# Design review of a minibinder against a Pseudoteredinibacter regulator

The target is a putative transcriptional regulator from Pseudoteredinibacter, or possibly one domain of it. The site is largely helical, with leucines, isoleucines and phenylalanines bordered by charged residues.

Target sequence: MNDNIKVTELELRIFQCIWQLDNLATVNSIIEHWPDADAPGYTTVLKTLQKMESKSLVDHQKQGKQHAYFSLVNREEVTAGRLGTIIKRLFSGNKLSFAEYFLQENEFSQSELDELKALIEEKEGGRKNGHK

Starting binder, 87 residues in three helices: MSEEDKKLLKRGTKIARRLIDNIIEGVKEFGKDLGNKKLQEKIRKGILSAAILLDFLVRKFPESEEVFDLFLRFLKAYVDFEDLEAQ

In silico complex, binder last:
């Protein structure tokens, strides 16, 4: 079983609407809150929410005659899982090796490199367990 | 949010935007010549760099809409690149 969250671009947009609606949204409120004129139709949003529910990413509660949906995951859980998968695929290795890679590319100013070094050192503390 | 956090967010998103813009441009150029292995590897390195930075920013600033928008832009570029690599 894949332990990373897999979401489509449509699902990500629906998540964004749900979070902006204070984590409680009906199908109609998602459509009304859609950022572009190309909002998906009612049935498309409903089917997508039901699919997200089958993945245990959202749940619902009765709100009058409608269902109001809420996310079971936050922004970082959705995005960090996808980013972690991409990082593993492209670099298959320790995140400390990623820091060396940044430094060798020399695409950053010295000040930016110092900030990245500090960021990576902060993350190392959270990832370093299990060292042999 | 502290003044130091505001500066970190501003600089982090500036760097991430630059990396993502470079990926998008690279993917567009790669679409014109799919046999360009040097460009392909450059794009992969850029994707890795952007992913590492975005992973940090998302965890540090989980409520930032700007960081989430950058993630969506990055993901689109990554998927476009994967599609080109498949054929």
């Amino acid at each position: 079983m894949n332990d990373n969250i897999k979401v489509t671009e449509l699902e990500l947009r629906i998540f964004q609407c749900i979070w902006q609606l204070d984590n409680l949204a009906t199908v109609n409120s998602i459509i009304e809150h859609w950022p572009d004129a190309d909002a998906p139709g009612y049935t498309t949003v409903l089917k997508t929410l039901q699919k997200m529910e089958s993945k245990s990413l959202v749940d619902h509660q009765k709100q009058g005659k409608q269902h109001a949906y809420f996310s079971l995951v936050n922004r970082e859980e959705v995005t960090a899982g996808r980013l972690g998968t991409i990082i593993k695929r492209l670099f298959s290795g320790n995140k400390l090796s990623f820091a060396e890679y940044f430094l060798q590319e020399n695409e950053f100013s010295q000040s930016e490199l110092d900030e990245l070094k500090a960021l990576i050192e902060e993350k190392e503390g959270g990832r370093k367990n299990g060292h042999k | 949010m502290s003044e130091e956090d505001k500066k970190l967010l501003k600089r982090g998103t500036k760097i991430a935007r630059r990396l993502i813009d470079n990926i998008i441009e690279g993917v567009k150029e790669f679409g014109k010549d799919l046999g360009n292995k040097k460009l392909q590897e450059k794009i992969r390195k850029g994707i890795l760099s952007a992913a590492i930075l975005l992973d940090f920013l998302v965890r540090k600033f989980p409520e930032s809409e700007e960081v989430f928008d950058l993630f969506l832009r990055f993901l689109k570029a990554y998927v476009d690149f994967e599609d080109l690599e498949a054929q």

All structures and binding effects here are computed rather than measured. Each variant is built on and compared with the template, the best design so far. Substitutions are always in the binder, and target residues are marked as such.

1. For the A51->R and Y78->R variant, predicted affinity declines sharply. In the template, A51 rests on target I87, while Y78 covers target I86 and hydrogen-bonds to target R89. The variant cannot be placed reliably on the target. Charges beside these isoleucines are a plausible cause, but neither substitution can be blamed alone. The starting design remains the template.

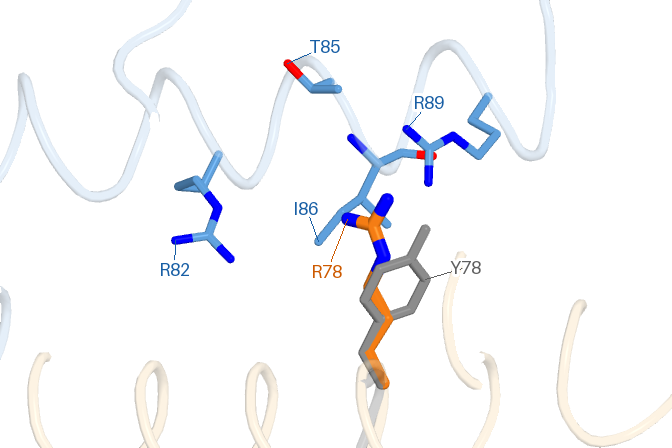
Y78->R near target R82, I86 and R89, with the variant overlaid on the template's pose, the old side chain gray, the new one orange and target residues blue. Here and below, any dashes link polar atoms that lie close in one sampled model; the text goes by what most predictions agree on, which may be fewer bonds.

2. Relative to the template, D55->L with F68->Y makes a better predicted binder. Position 55 gives up a salt bridge to target K123 and packs against target A80 as well as L83. Y68 keeps the ring's contacts with target Q16, W19, R75 and T79, adding a hydrogen bond to the backbone of target L12. Either could help, and both are carried forward.

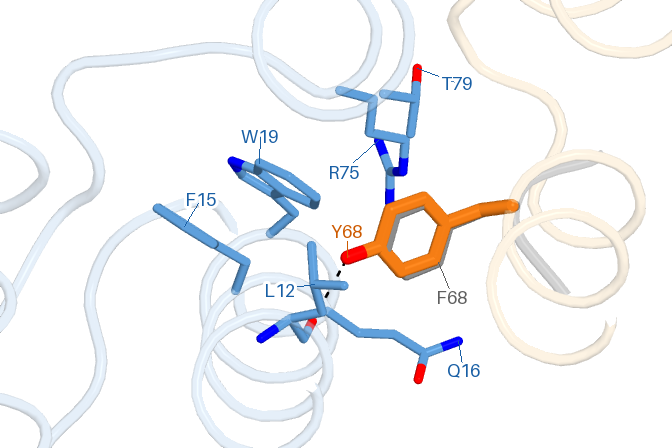
F68->Y among target L12, Q16, W19, R75 and T79.

3. Introducing L19->Q and E65->T disfavors modelled binding. Q19 loses the leucine's light contact with target F102 and N106. T65 gives up a salt bridge to target R75 and only grazes target Q16 and Q20. Either loss could matter, and the template stays.

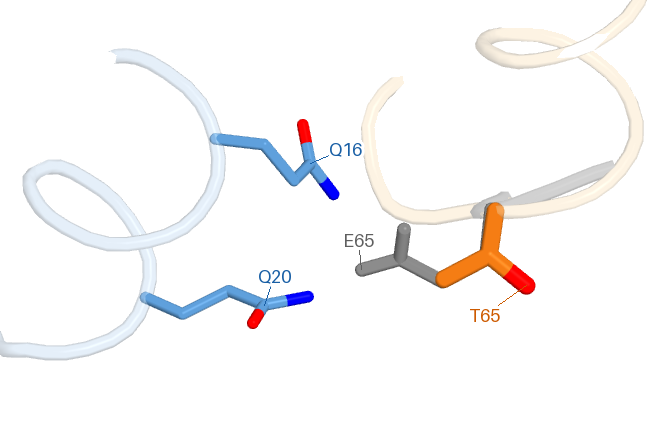
E65->T near target Q16 and Q20, with the old binder overlaid on the new pose.

4. The L55->D and S64->N variant is about equal to the template in predicted binding. D55 trades contact with target A80 for its former salt bridge to target K123, and position 64 has no lasting contact either way. This suggests that Y68 supplies most of the gain in variant 2. The template keeps L55 and S64.

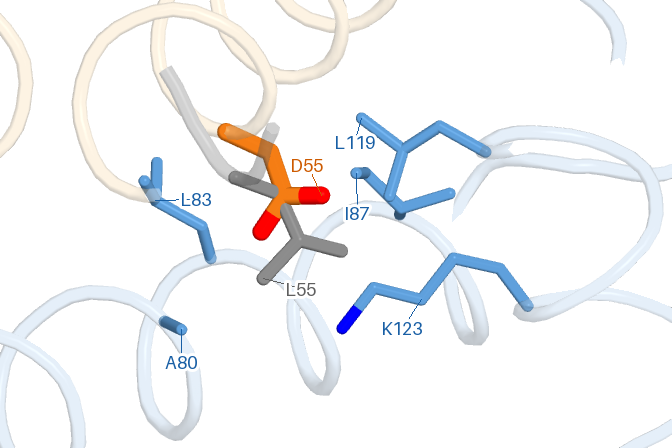
L55->D beside target A80, L83 and K123.

5. For Y68->M with F74->V, the computed verdict is a loss. Methionine keeps the tyrosine's packing partners but lacks its hydrogen bond to target L12. V74 hardly reaches target L83, whereas phenylalanine covers target L83 and I86. Either ring may be missed, and both are retained.

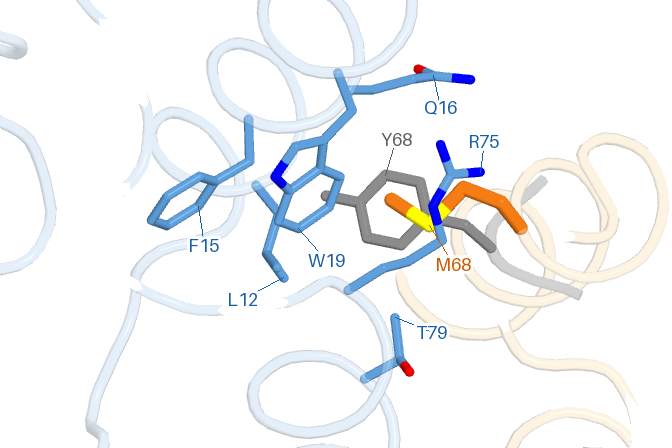
Y68->M among target L12, Q16, W19, R75 and T79.

6. For the L19->K and K45->P variant, predicted affinity holds about steady. K19 forms a salt bridge with target E105, and P45 still lies against target Y101. Proline tends to strain a helix and might offset the new charge pair, or both effects may be small. Neither is adopted.

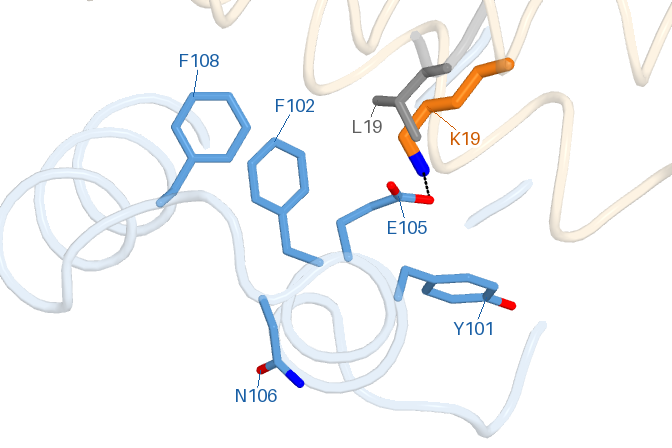
L19->K near target F102, E105 and N106.

7. Together, L8->R, G12->L and K76->R make a better predicted binder than the template. All three positions previously have little or no contact. Now R8 pairs with target E112 and E115, binder L12 packs against target F108 and E112, and R76 pairs with target E9. The gain plausibly reflects added packing and charge complementarity, and all three enter the template.

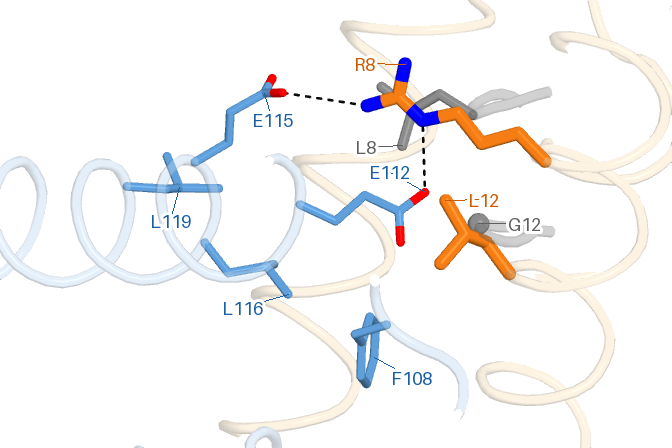
L8->R and G12->L beside target F108, E112 and E115.

8. At the interface, R59->I with Y78->M disfavors predicted binding. I59 reaches target L119 and removes a positive charge near target K123, but forfeits a salt bridge with target E122. M78 still touches target I86. The lost charge pair or the lost ring may outweigh the new packing, and the template stands.

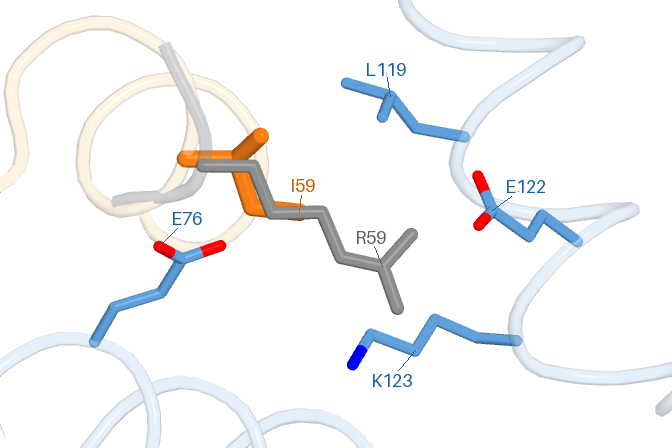
R59->I near target E76, L119, E122 and K123.

9. The S49->L and F71->Q variant is a weaker predicted binder than the template. L49 packs against target F98 and F102, but Q71 loses the ring's contacts with target L12 and R82 and puts a polar group against target L83. The pose also shifts, separating binder I52 from target F102 and binder L12 from target F108. Neither substitution is kept.

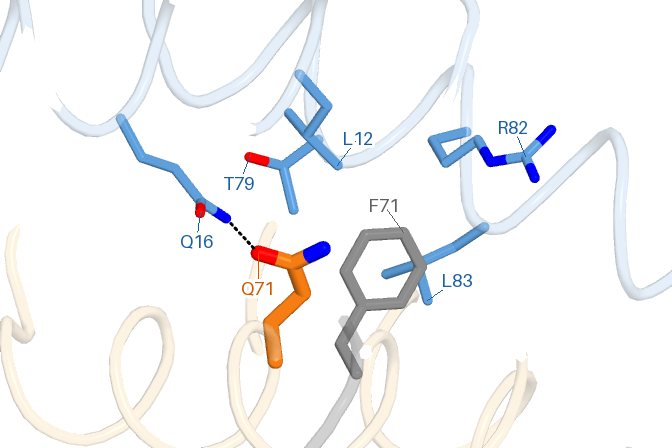
F71->Q among target L12, T79, R82 and L83.

10. For R59->H with K60->R, the computed verdict is neutral. Salt bridges to target E122 and E115 disappear, while H59 hydrogen-bonds to target E76 and touches target L119. Those bridges therefore seem replaceable, perhaps because histidine offers a polar contact that isoleucine cannot. The template is unchanged.

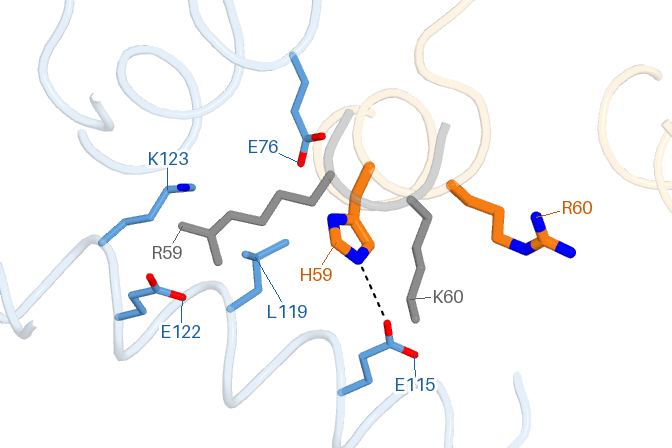
R59->H and K60->R near target E76, E115, L119 and E122.

11. For the R8->N, E65->R and F71->L variant, predicted affinity declines. N8 loses the salt bridges to target E112 and E115, and R65 loses the one to target R75. L71, though hydrophobic, misses target L12 and R82 just as glutamine does. The three costs cannot be separated, and the variant is dropped.

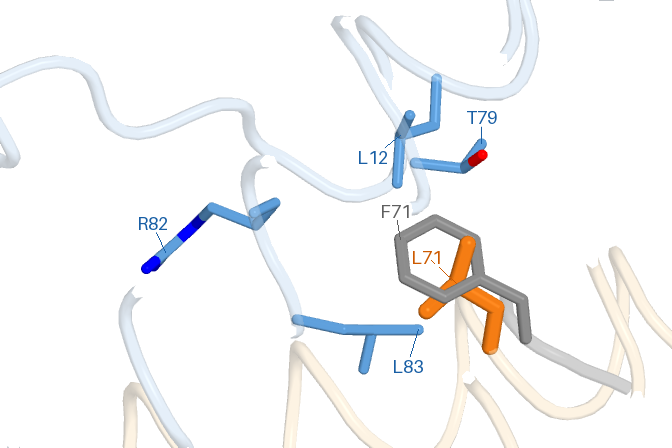
F71->L among target L12, T79, R82 and L83.

12. Relative to the template, L12->T with E82->Q makes a poorer predicted binder. The shorter threonine leaves target F108 and only brushes target E112, while neutral Q82 cannot keep the salt bridge to target R89. Nothing evident replaces these contacts, so binder L12 and E82 stay.

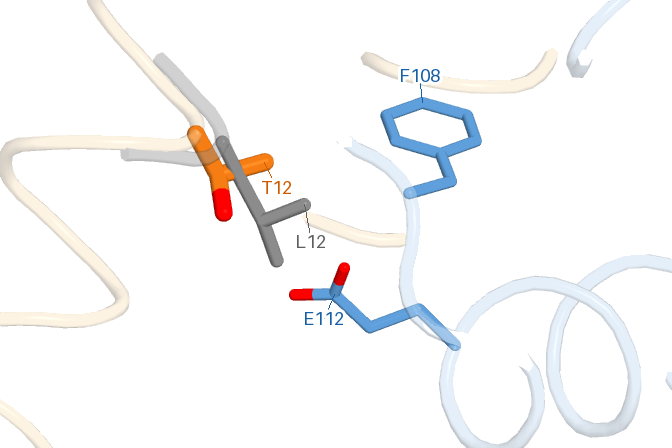
Binder L12->T beside target F108 and E112.

13. Within helix 3, Y68->D with E82->D strongly disfavors modelled binding. D82 preserves the salt bridge to target R89, which points suspicion at position 68. There, aspartate pairs with target R75 but loses the backbone hydrogen bond and the packing against target Q16, W19 and T79. Binder E65 also loses its bridge to target R75. The template stays.

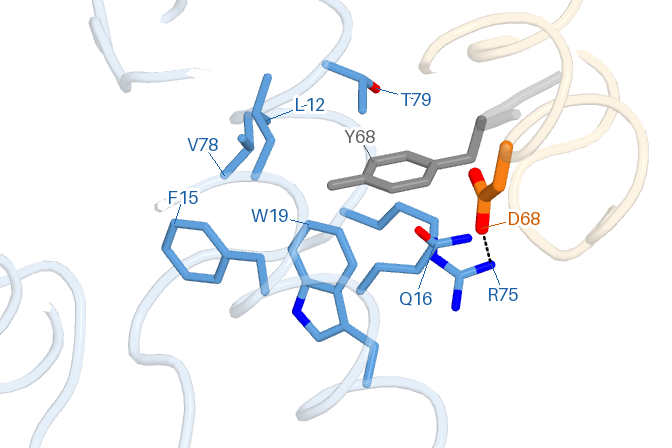
Y68->D among target L12, Q16, W19, R75 and T79.

14. The E41->Y and S49->L variant is expected to bind more weakly than the template. Y41 finds no stable partner, and L49 only skims target L116 and I120. As in variant 9, binder I52 leaves target F102 and binder L12 leaves target F108. The repetition suggests that bulk at 49 disturbs the surrounding fit. Neither substitution is adopted.

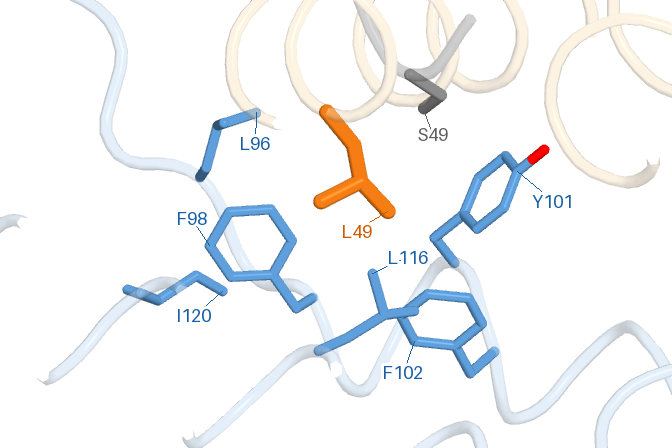
S49->L near target F98, F102, L116 and I120.

15. For I15->H, K45->A and E82->Q, the computed verdict is a loss. Position 15 exchanges hydrophobic target F108 for target E105 and E107, A45 scarcely reaches target Y101, and Q82 again lacks the bridge to target R89. Any of these could contribute, and none is kept.

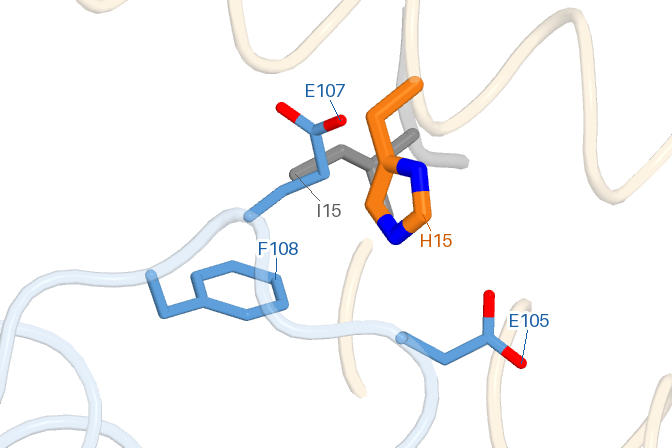
I15->H beside target E105, E107 and F108.

16. For the V58->I and L75->D variant, predicted affinity improves. I58 keeps target E76 and T79 and extends to target M1. Where leucine simply lies against target R82, D75 forms salt bridges with target R13 and R82 and touches target L12, so an acid appears to suit this basic spot. The gain comes although Y68 loses its hydrogen bond and its contacts with target Q16 and W19. Both substitutions join the template.

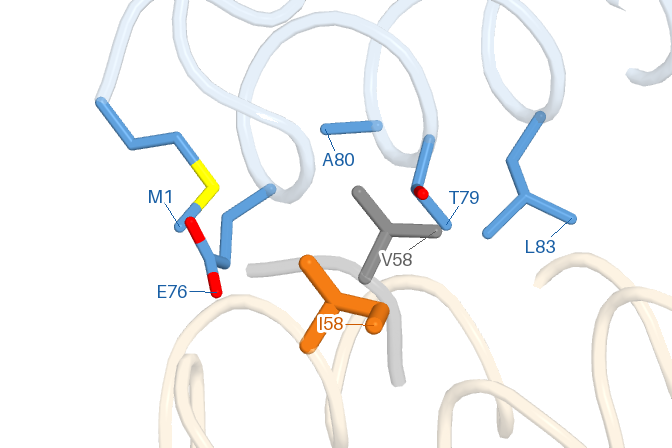
V58->I near target M1, E76 and T79.

17. Relative to the new template, K45->E with D75->L makes a poorer predicted binder. Restoring leucine removes the bridges to target R13 and R82, which supports a role for D75. However, E45 also loses the lysine's contact with target F98, so the reversal is not isolated. K45 and D75 stay.

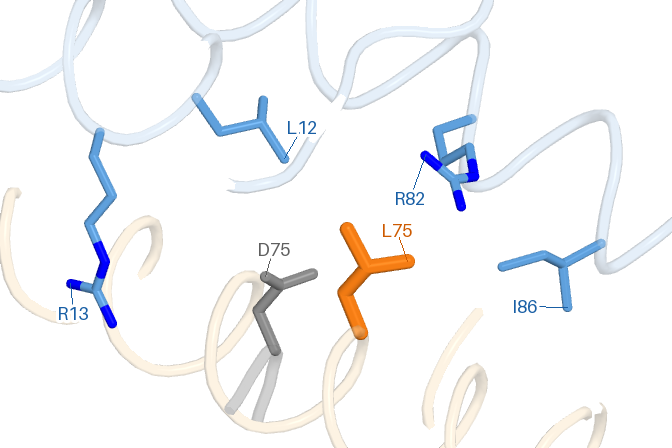
D75->L among target L12, R13, R82 and I86.

18. Combining R18->Q, L72->T and F74->V disfavors predicted binding. T72 gains a hydrogen bond to target Q16, but Q18 loses one to target N106, and V74 falls short of target L83 and I86. Alongside variant 5, this suggests that position 74 needs a large side chain. The template is retained.

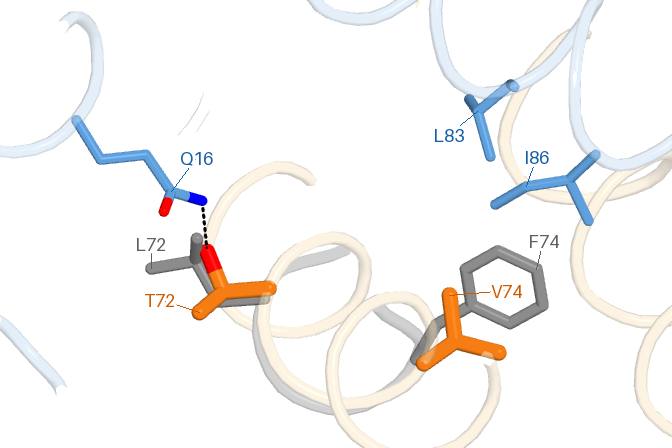
F74->V and L72->T near target Q16, L83 and I86.

The best design is variant 16, carrying L8->R, G12->L, D55->L, V58->I, F68->Y, L75->D and K76->R. Its interface is confidently modelled, and its predicted binding is far better than that of the start.

Final sequence: MSEEDKKRLKRLTKIARRLIDNIIEGVKEFGKDLGNKKLQEKIRKGILSAAILLLFLIRKFPESEEVYDLFLRFDRAYVDFEDLEAQ

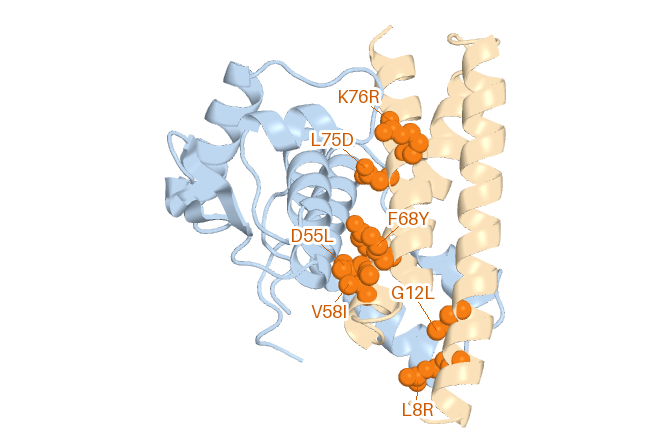
The final complex, with the target pale blue, the binder pale orange and side chains that differ from the start as orange spheres.

The predictions favor a hydrophobic center, with binder L48, A51 and I52 on target I87, F71 and F74 on target L83, and Y78 on target I86. Binder L12 and I15 extend this surface over target F108. Position 49 appears best kept small, while 55 accepts leucine or aspartate and 58 accommodates isoleucine. Tyrosine fares best at 68, although its hydrogen bond is absent from the final model.

Around that center, the predictions favor acids facing the target's arginines: binder E65 at target R75, D75 at target R13 and R82, and E82 at target R89. Arginines at 8 and 76 accompany a gain, but their contacts vary between models. Since every variant combines substitutions, these preferences remain inferences. They argue against paired arginines at 51 and 78, leucine at 49, removing the rings at 68, 71, 74 or 78, and giving up the acids at 65, 75 or 82.